The starting design is a 67-residue minibinder that lays two helices against strands and loops of its target, the Tyr recombinase domain of a XerD-like tyrosine recombinase from Streptococcus mitis.

Target: AEKKAEKPEILDLDSFWQGSDFPEGRLLALLILEMGLLPSEILALKVADINLDFQVLRIQKASQQRIVTIPTSLLSELEPLMGQTYLFERTGKAYSRQWAFRQLEAFVKEKGFPALSAQALREQFILRQIENKVDLYEIAKKSGLKTVLTLEKYR

Starting design: NNSGMTLAELEFDLRGEQDLFRAMARFIEENRDKMSPADYERYVRMAKRVLRIVQELQREVAEAKNQ

In silico complex, binder last:
């Protein structure tokens, strides 16, 4: 079995910003990588919760919510793919998590990272935030984590 | 007002709109030196609409607490 480090290293994922035969998977991957969102959060995201003018979006889960900044680089990526009610929409309905994982898998395989999971992409977000000296409480807030304890392993 | 909403639901909505307004205000403050006067006024108008929603929710929460 491959010894994969429990301390993942920052990957070079610049190719993710190039065109793709799987544009939905690409947008999913970029939202996870650049904003630390979970696939379930992305699939629940409504157009009404996205404010491109102010570069923010609202994530709501059960009894919690948070406002997350949209990086400027993602504005041009989001606008052309937005559905009518949901960001990712099939005939007025949000897509399933299984659909999202299939789209993501196809995209990362296309880019040469066939083993790169949504969890690993979220780890790449966290690692990059730490490399950029973002405070751990801010990282937890952006990620929707209640505590920084789960982030200590990435230091 | 919304007779179908609980106090907890109103307070959740209030917190969400307050957080959105704060994010909008921060965006305006951080970017005002890069805004045209017309863009500044447009952003302020948008933030004021959210502020009015916050104020209405504050009234609804106060009313619900008095029930």
């Amino acid at each position: 079995a491959e010894k994969k480090a429990e301390k993942p290293e920052i990957l070079d994922l610049d190719s993710f910003w190039q065109g793709s035969d799987f544009p939905e998977g690409r947008l999913l991957a970029l939202l996870i990588l650049e904003m630390g969102l979970l696939p379930s959060e992305i699939l629940a995201l409504k157009v009404a919760d996205i404010n491109l003018d102010f570069q923010v979006l609202r994530i709501q889960k059960a009894s919690q919510q948070r406002i997350v900044t949209i990086p400027t680089s993602l504005l041009s990526e989001l606008e052309p793919l937005m559905g009518q009610t949901y960001l990712f929409e099939r005939t007025g309905k949000a897509y399933s998590r299984q659909w999202a994982f299939r789209q993501l898998e196809a995209f990362v395989k296309e880019k040469g990272f066939p083993a790169l999971s949504a969890q690993a992409l979220r780890e790449q977000f966290i690692l990059r935030q730490i490399e950029n000296k973002v405070d751990l409480y801010e990282i937890a807030k952006k990620s929707g984590l209640k505590t920084v304890l789960t982030l200590e392993k990435y230091r | 007002n919304n007779s179908g909403m609980t106090l907890a639901e109103l307070e959740f909505d209030l917190r969400g709109e307050q957080d959105l307004f704060r994010a909008m205000a921060r965006f305006i403050e951080e970017n005002r030196d890069k805004m045209s006067p017309a863009d500044y006024e447009r952003y302020v108008r948008m933030a004021k609409r959210v502020l009015r929603i916050v104020q209405e929710l504050q009234r609804e929460v106060a009313e619900a607490k008095n029930q």

Every structure and outcome here is a computed prediction, with nothing measured in a lab.

On the binder's first helix, F12 rests against target S63, Q64 and Q65, with a backbone hydrogen bond to Q65. Target R58 takes a backbone hydrogen bond from binder G16 and a salt bridge from binder E17, while binder L20 lies against target R58 and I67. Binder M24, F27 and I28 gather around target F54. On the binder's second helix, Y43 and M46 touch target D53 and F54, and R42 forms a salt bridge with that aspartate.

Each mutant makes substitutions in the parent sequence, meaning the best binder so far.

What verdict would you give F12E with M24L for binding the target?

Prediction: Very unfavourable; modelled binding falls sharply. Glutamate puts a charge where a ring met target S63 to Q65, and leucine reshapes a contact with target F54. No reliable pose emerges, and either substitution could be responsible.

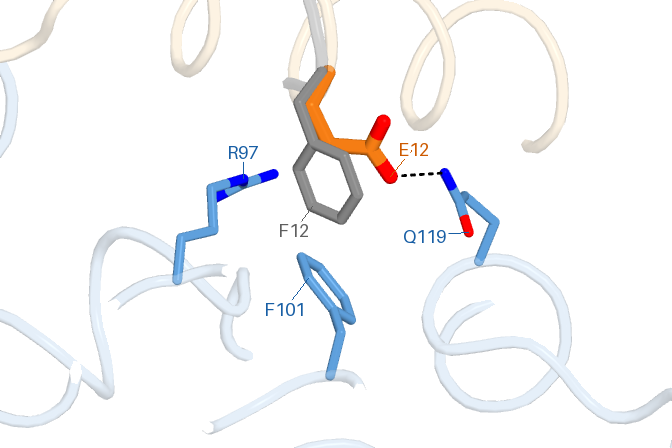
F12E near target R97, F101 and Q119, with the old binder laid onto the new pose, the old side chain gray, the new one orange and target residues blue. Only one of the repeated predictions is pictured each time, with dashes for its possible hydrogen bonds; a bond that most other predictions lack is treated as absent in the text.

Does F12V alone push affinity up or down, in your opinion?

Prediction: Down, as computed. Valine may be too small to cover target S63 to Q65 as the ring does in this parent sequence, though the mutant's placement is uncertain.

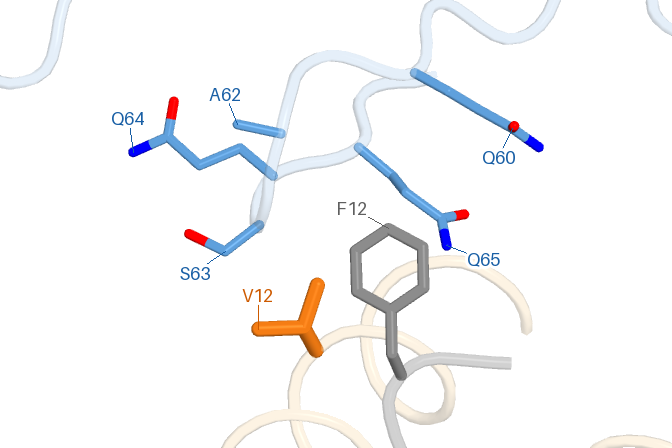
F12V beside target Q60, S63, Q64 and Q65.

Would F12V with G16V compromise the binder's hold?

Prediction: Yes, a weaker hold is expected. Enlarging binder G16, whose backbone bonds to target R58, does not rescue F12V. The new contacts cannot be read with confidence.

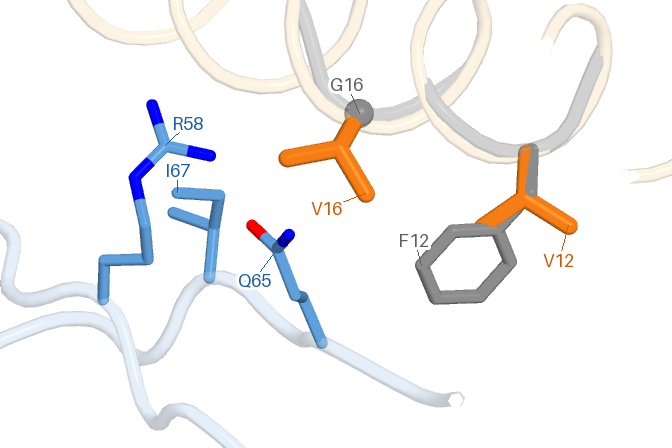
F12V and G16V near target R58, Q65 and I67, with the old binder overlaid on the new pose.

How about M24W: good idea or bad idea for binding?

Prediction: Predicted binding drops steeply. Flexible methionine fits against target F54, where a rigid double ring may lack room. Without a dependable pose, that remains an inference.

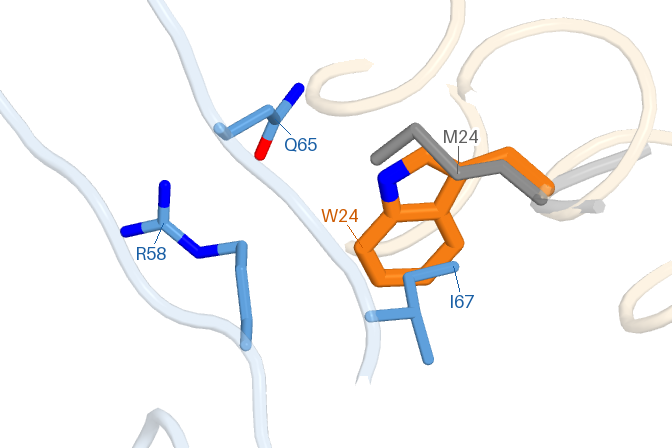
M24W near target R58, Q65 and I67, with the old binder overlaid on the new pose.

If the parent sequence acquires F12N and D19F, which way does binding move?

Prediction: Downward, most likely. The binder gives up its ring against target S63 to Q65 and adds one at a position that only grazed target I67. The pose is unresolved, and the two effects cannot be separated.

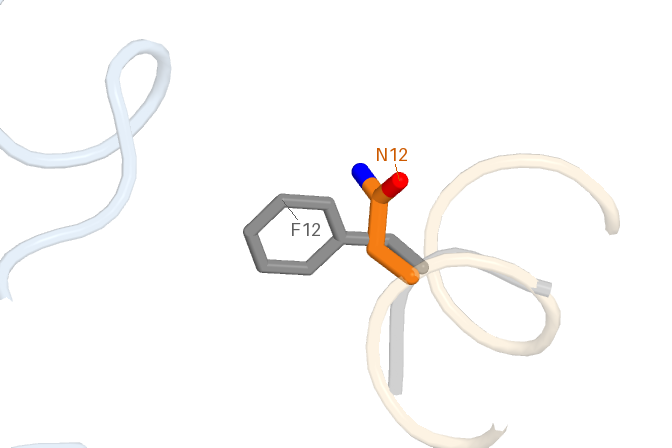
F12N, with the old binder overlaid on the new pose and no target residue close enough to draw.

What is your verdict on M24Y?

Prediction: Unfavourable; computed binding goes down. Like tryptophan, tyrosine leaves the placement uncertain, suggesting that this spot beside target F54 accommodates bulky rings poorly. The starting design remains the parent sequence.

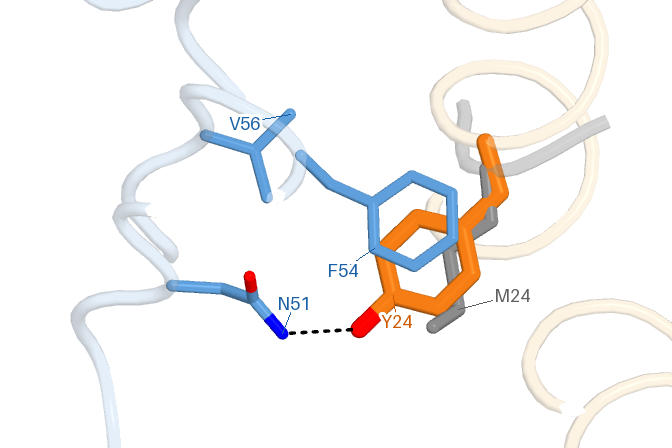
M24Y beside target N51, F54 and V56.

Would you say A23H moves affinity up or down?

Prediction: Up, as modelled. Alanine only brushes target V56 and I67, whereas histidine reaches both and hydrogen bonds to the backbone of target F54. A ring with polar nitrogens seems suited to a greasy patch bordered by exposed backbone. A23H is carried forward.

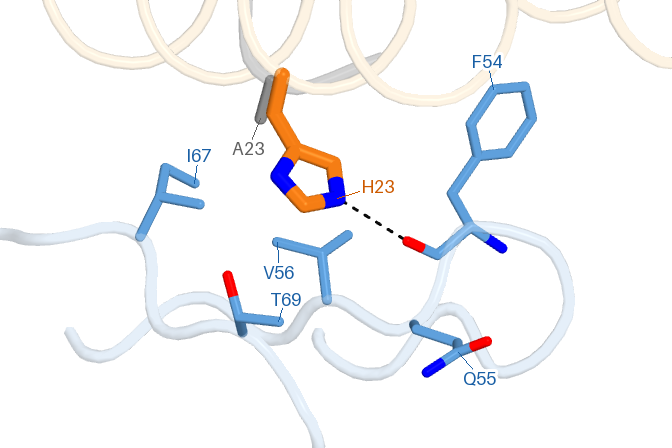
A23H among target F54, Q55, V56, I67 and T69.

Are D13E and I53T likely to loosen the binder's hold?

Prediction: Unlikely; the expected hold stays about the same. Binder position 13 loses only a glancing touch on target Q65, and binder position 53 has no lasting target contact either way. Neither substitution is kept.

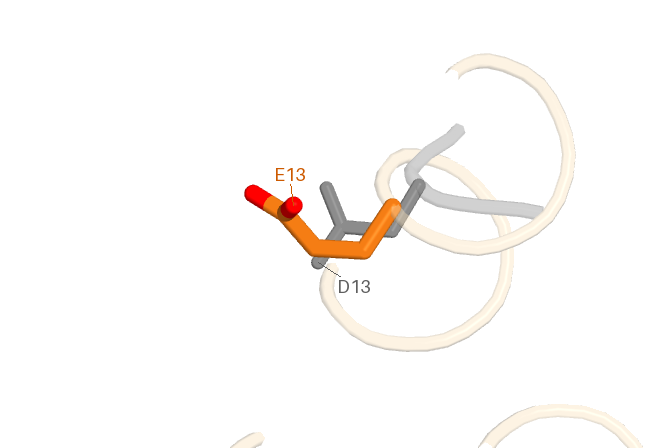
D13E, with no target residue close enough to draw.

S36G with Y43R: helpful or harmful for binding?

Prediction: Helpful; predicted affinity rises, and both are kept. Arginine preserves tyrosine's contact with target F54 and adds a hydrogen bond to the backbone of target D53, whose negative charge should suit it. Binder loop position 36 stays off the target, so arginine is the likelier cause, though it is not tested alone.

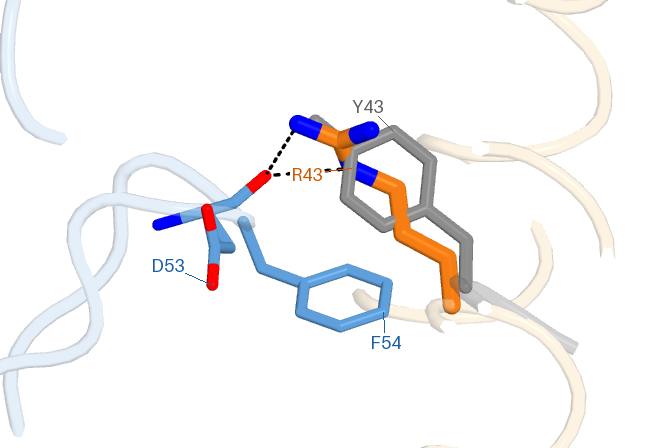
Y43R beside target D53 and F54.

Suppose the parent sequence gains N2Y: where does binding go?

Prediction: Slightly upward, most likely, and N2Y is kept. Neither residue at this binder loop position touches the target consistently, so the contacts do not explain the gain.

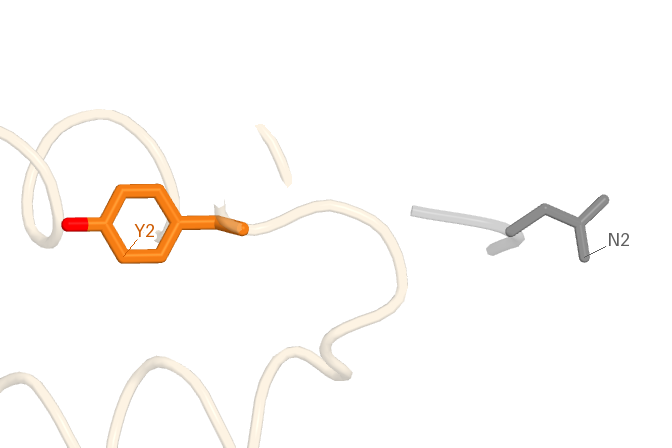
N2Y, with the old binder overlaid on the new pose and no target residue close enough to draw.

How would you judge G16V with K34D?

Prediction: Neutral; modelled binding is flat. Valine trades glycine's backbone bond to target R58 for packing against target Q65 and I67. Binder D19 gains a salt bridge with target K141, but binder F12 lets go of target S63 and Q65, so gains and losses may cancel. Binder position 34 stays off the interface. Neither substitution is kept.

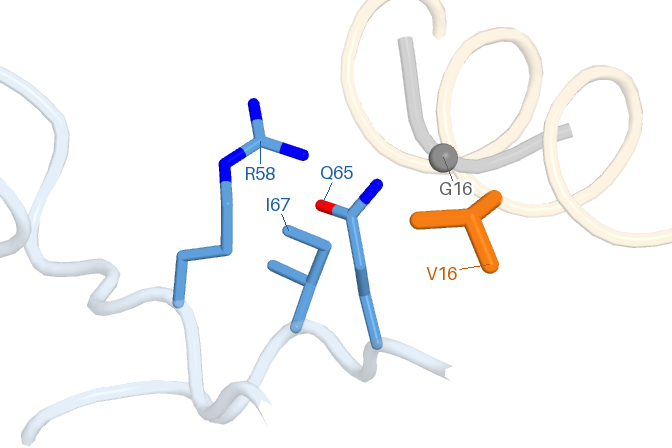
G16V beside target R58, Q65 and I67.

Do you think F12V with H23A raises or lowers affinity?

Prediction: Neither, it seems, and the parent sequence stands. Valine retains only target S63, while alanine loses the bond to the backbone of target F54 and scarcely reaches target V56. These thinner contacts do not explain the flat prediction. Given the earlier results at both positions, a substitution's effect may depend on the surrounding sequence.

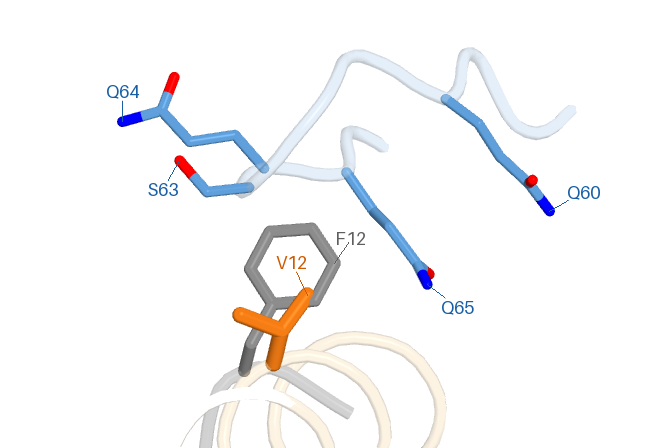
F12V beside target Q60, S63, Q64 and Q65.

Would D39G with E56Q weaken the hold on the target?

Prediction: Unlikely; the computed hold tightens slightly, and both are carried forward. These positions on the binder's second helix make no persistent target contact before or after, leaving the gain unexplained.

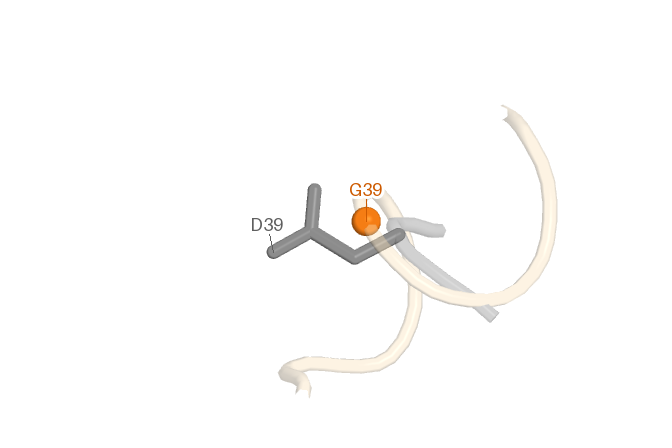
D39G, with no target residue close enough to draw.

E17W with I28W: a good or bad move for binding?

Prediction: Expected binding falls a long way. Binder W17 cannot replace the salt bridge with target R58, and binder W28 meets target F54 just as isoleucine did. Binder G16 and H23 also lose their hydrogen bonds to target R58 and F54, respectively. New contacts from binder H23 to target T69 and binder R42 to target D53 apparently cannot compensate.

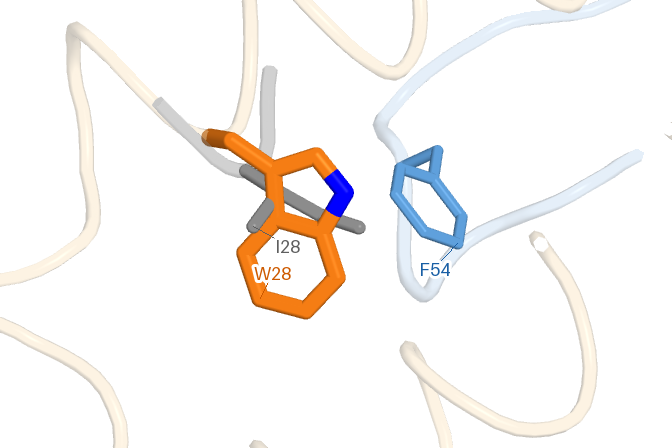
I28W beside target F54.

If the parent sequence takes on D19L and F27S, which direction does binding move?

Prediction: Far downward, most likely. Leucine gains packing along target Q65, R66 and I67, but serine keeps only target F54, losing Q55. Also gone are binder F12's contact with target Q64, binder H23's bond to target F54, and a salt bridge between binder R43 and target D53. The lost ring may brace this network, though leucine could share the blame.

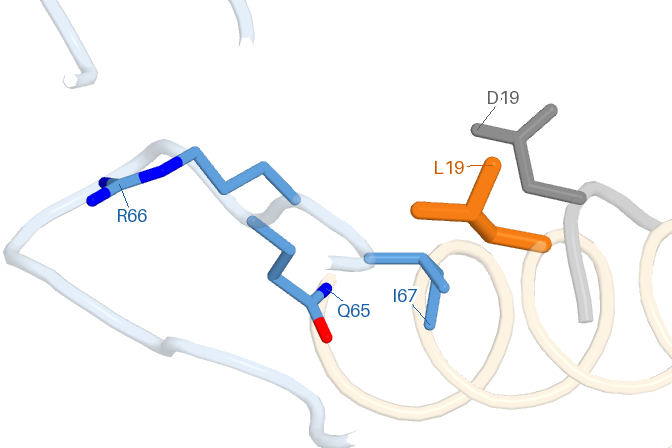
D19L beside target Q65, R66 and I67.

What verdict does G16V earn by itself?

Prediction: Neutral; predicted binding is about level, and glycine stays. Valine again exchanges the bond to target R58 for contact with target Q65 and I67. Binder D13, D19 and F27 pick up target Q65, K141 and D53, respectively, while binder F12 loses target Q60, S63 and its bond to Q65. This looks like another even trade.

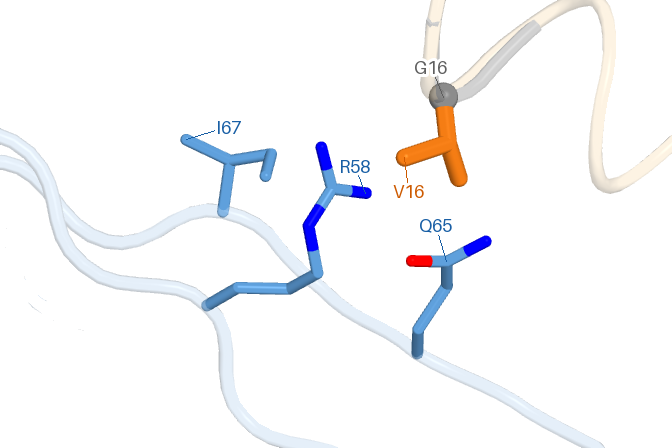
G16V near target R58, Q65 and I67, with the old binder overlaid on the new pose.

In your view, does R42N send affinity up or down?

Prediction: Neither direction, as modelled, so arginine stays. Asparagine gives up the salt bridge with target D53, and binder M46 loses touch with that aspartate as binder F27 gains it. Binder R43 may already supply enough positive charge here.

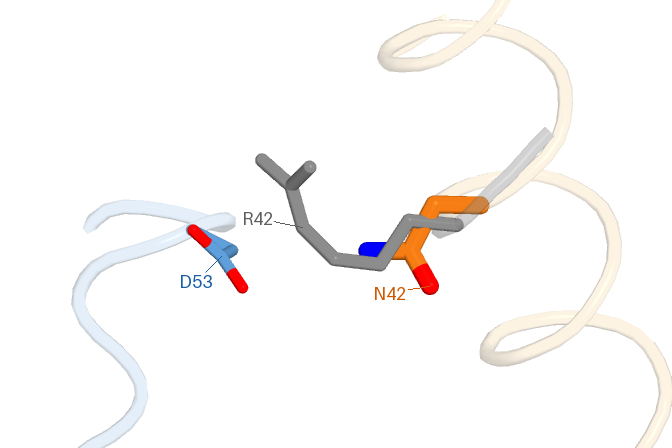
R42N beside target D53.

Is F12S with M46L likely to compromise the hold?

Prediction: Yes, the computed hold weakens. Serine replaces the ring's broad coverage with a hydrogen bond to the backbone of target S63, and leucine keeps target F54 but loses D53. Either loss may outweigh the new contacts from binder D13 to target Q65 and binder D19 to target I67. The parent sequence is unchanged.

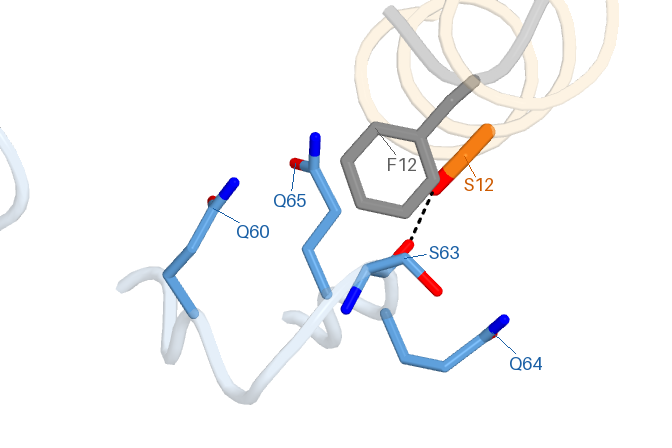
F12S beside target Q60, S63, Q64 and Q65.

And D13E with M46Q: good idea or bad idea for binding?

Prediction: Predicted affinity rises, and both are kept. Glutamine is about as long as methionine and still lies against target F54, but its amide adds hydrogen bonds to target N51 and D53. Binder E13 has no stable target contact and appeared earlier in a neutral pair, which points to glutamine without isolating it.

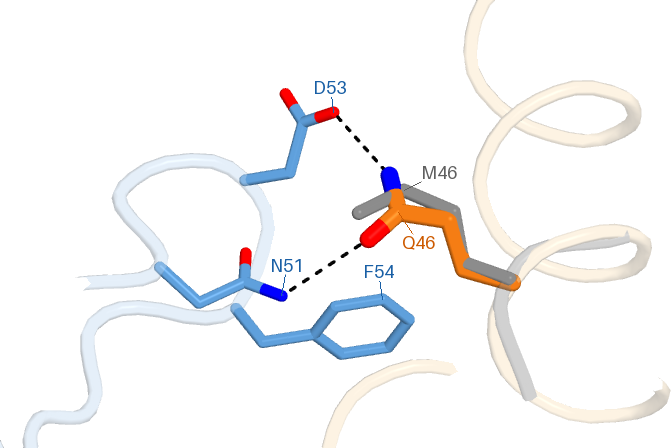
M46Q beside target N51, D53 and F54.

This mutant is the best design overall, predicted to bind far better than the start and with a confidently modelled interface. It carries N2Y, D13E, A23H, S36G, D39G, Y43R, M46Q and E56Q.

Final design: NYSGMTLAELEFELRGEQDLFRHMARFIEENRDKMGPAGYERRVRQAKRVLRIVQQLQREVAEAKNQ

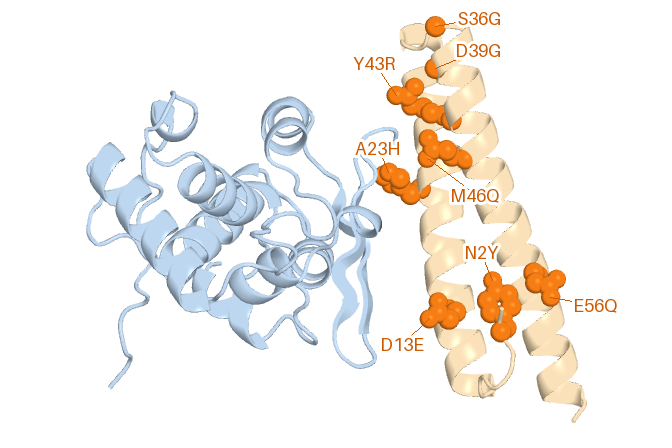
The whole final complex, with the target pale blue, the binder pale orange and side chains that differ from the start as orange spheres.

The predictions favor a binder that surrounds target F54 with nonpolar packing and satisfies the polar groups beside it. Binder M24, F27 and I28 supply the packing. Binder H23, the clearest single gain, bonds to the backbone of target F54 while covering target V56 and I67. Binder R43 and Q46, each acquired in a pair, offer long side chains with polar tips for target D53 and, in glutamine's case, N51. The charge at binder position 42 appears dispensable. Further along, the favored binder keeps G16 and an acidic E17 against target R58, and an aromatic F12 against target Q60 and S63 to Q65, although one mutant tolerates valine there.

The predictions argue against bulky rings at binder position 24 and against the pairs E17W with I28W and D19L with F27S. Replacing binder F12 usually accompanies weaker modelled binding, and extra packing from binder position 16 brings no predicted gain.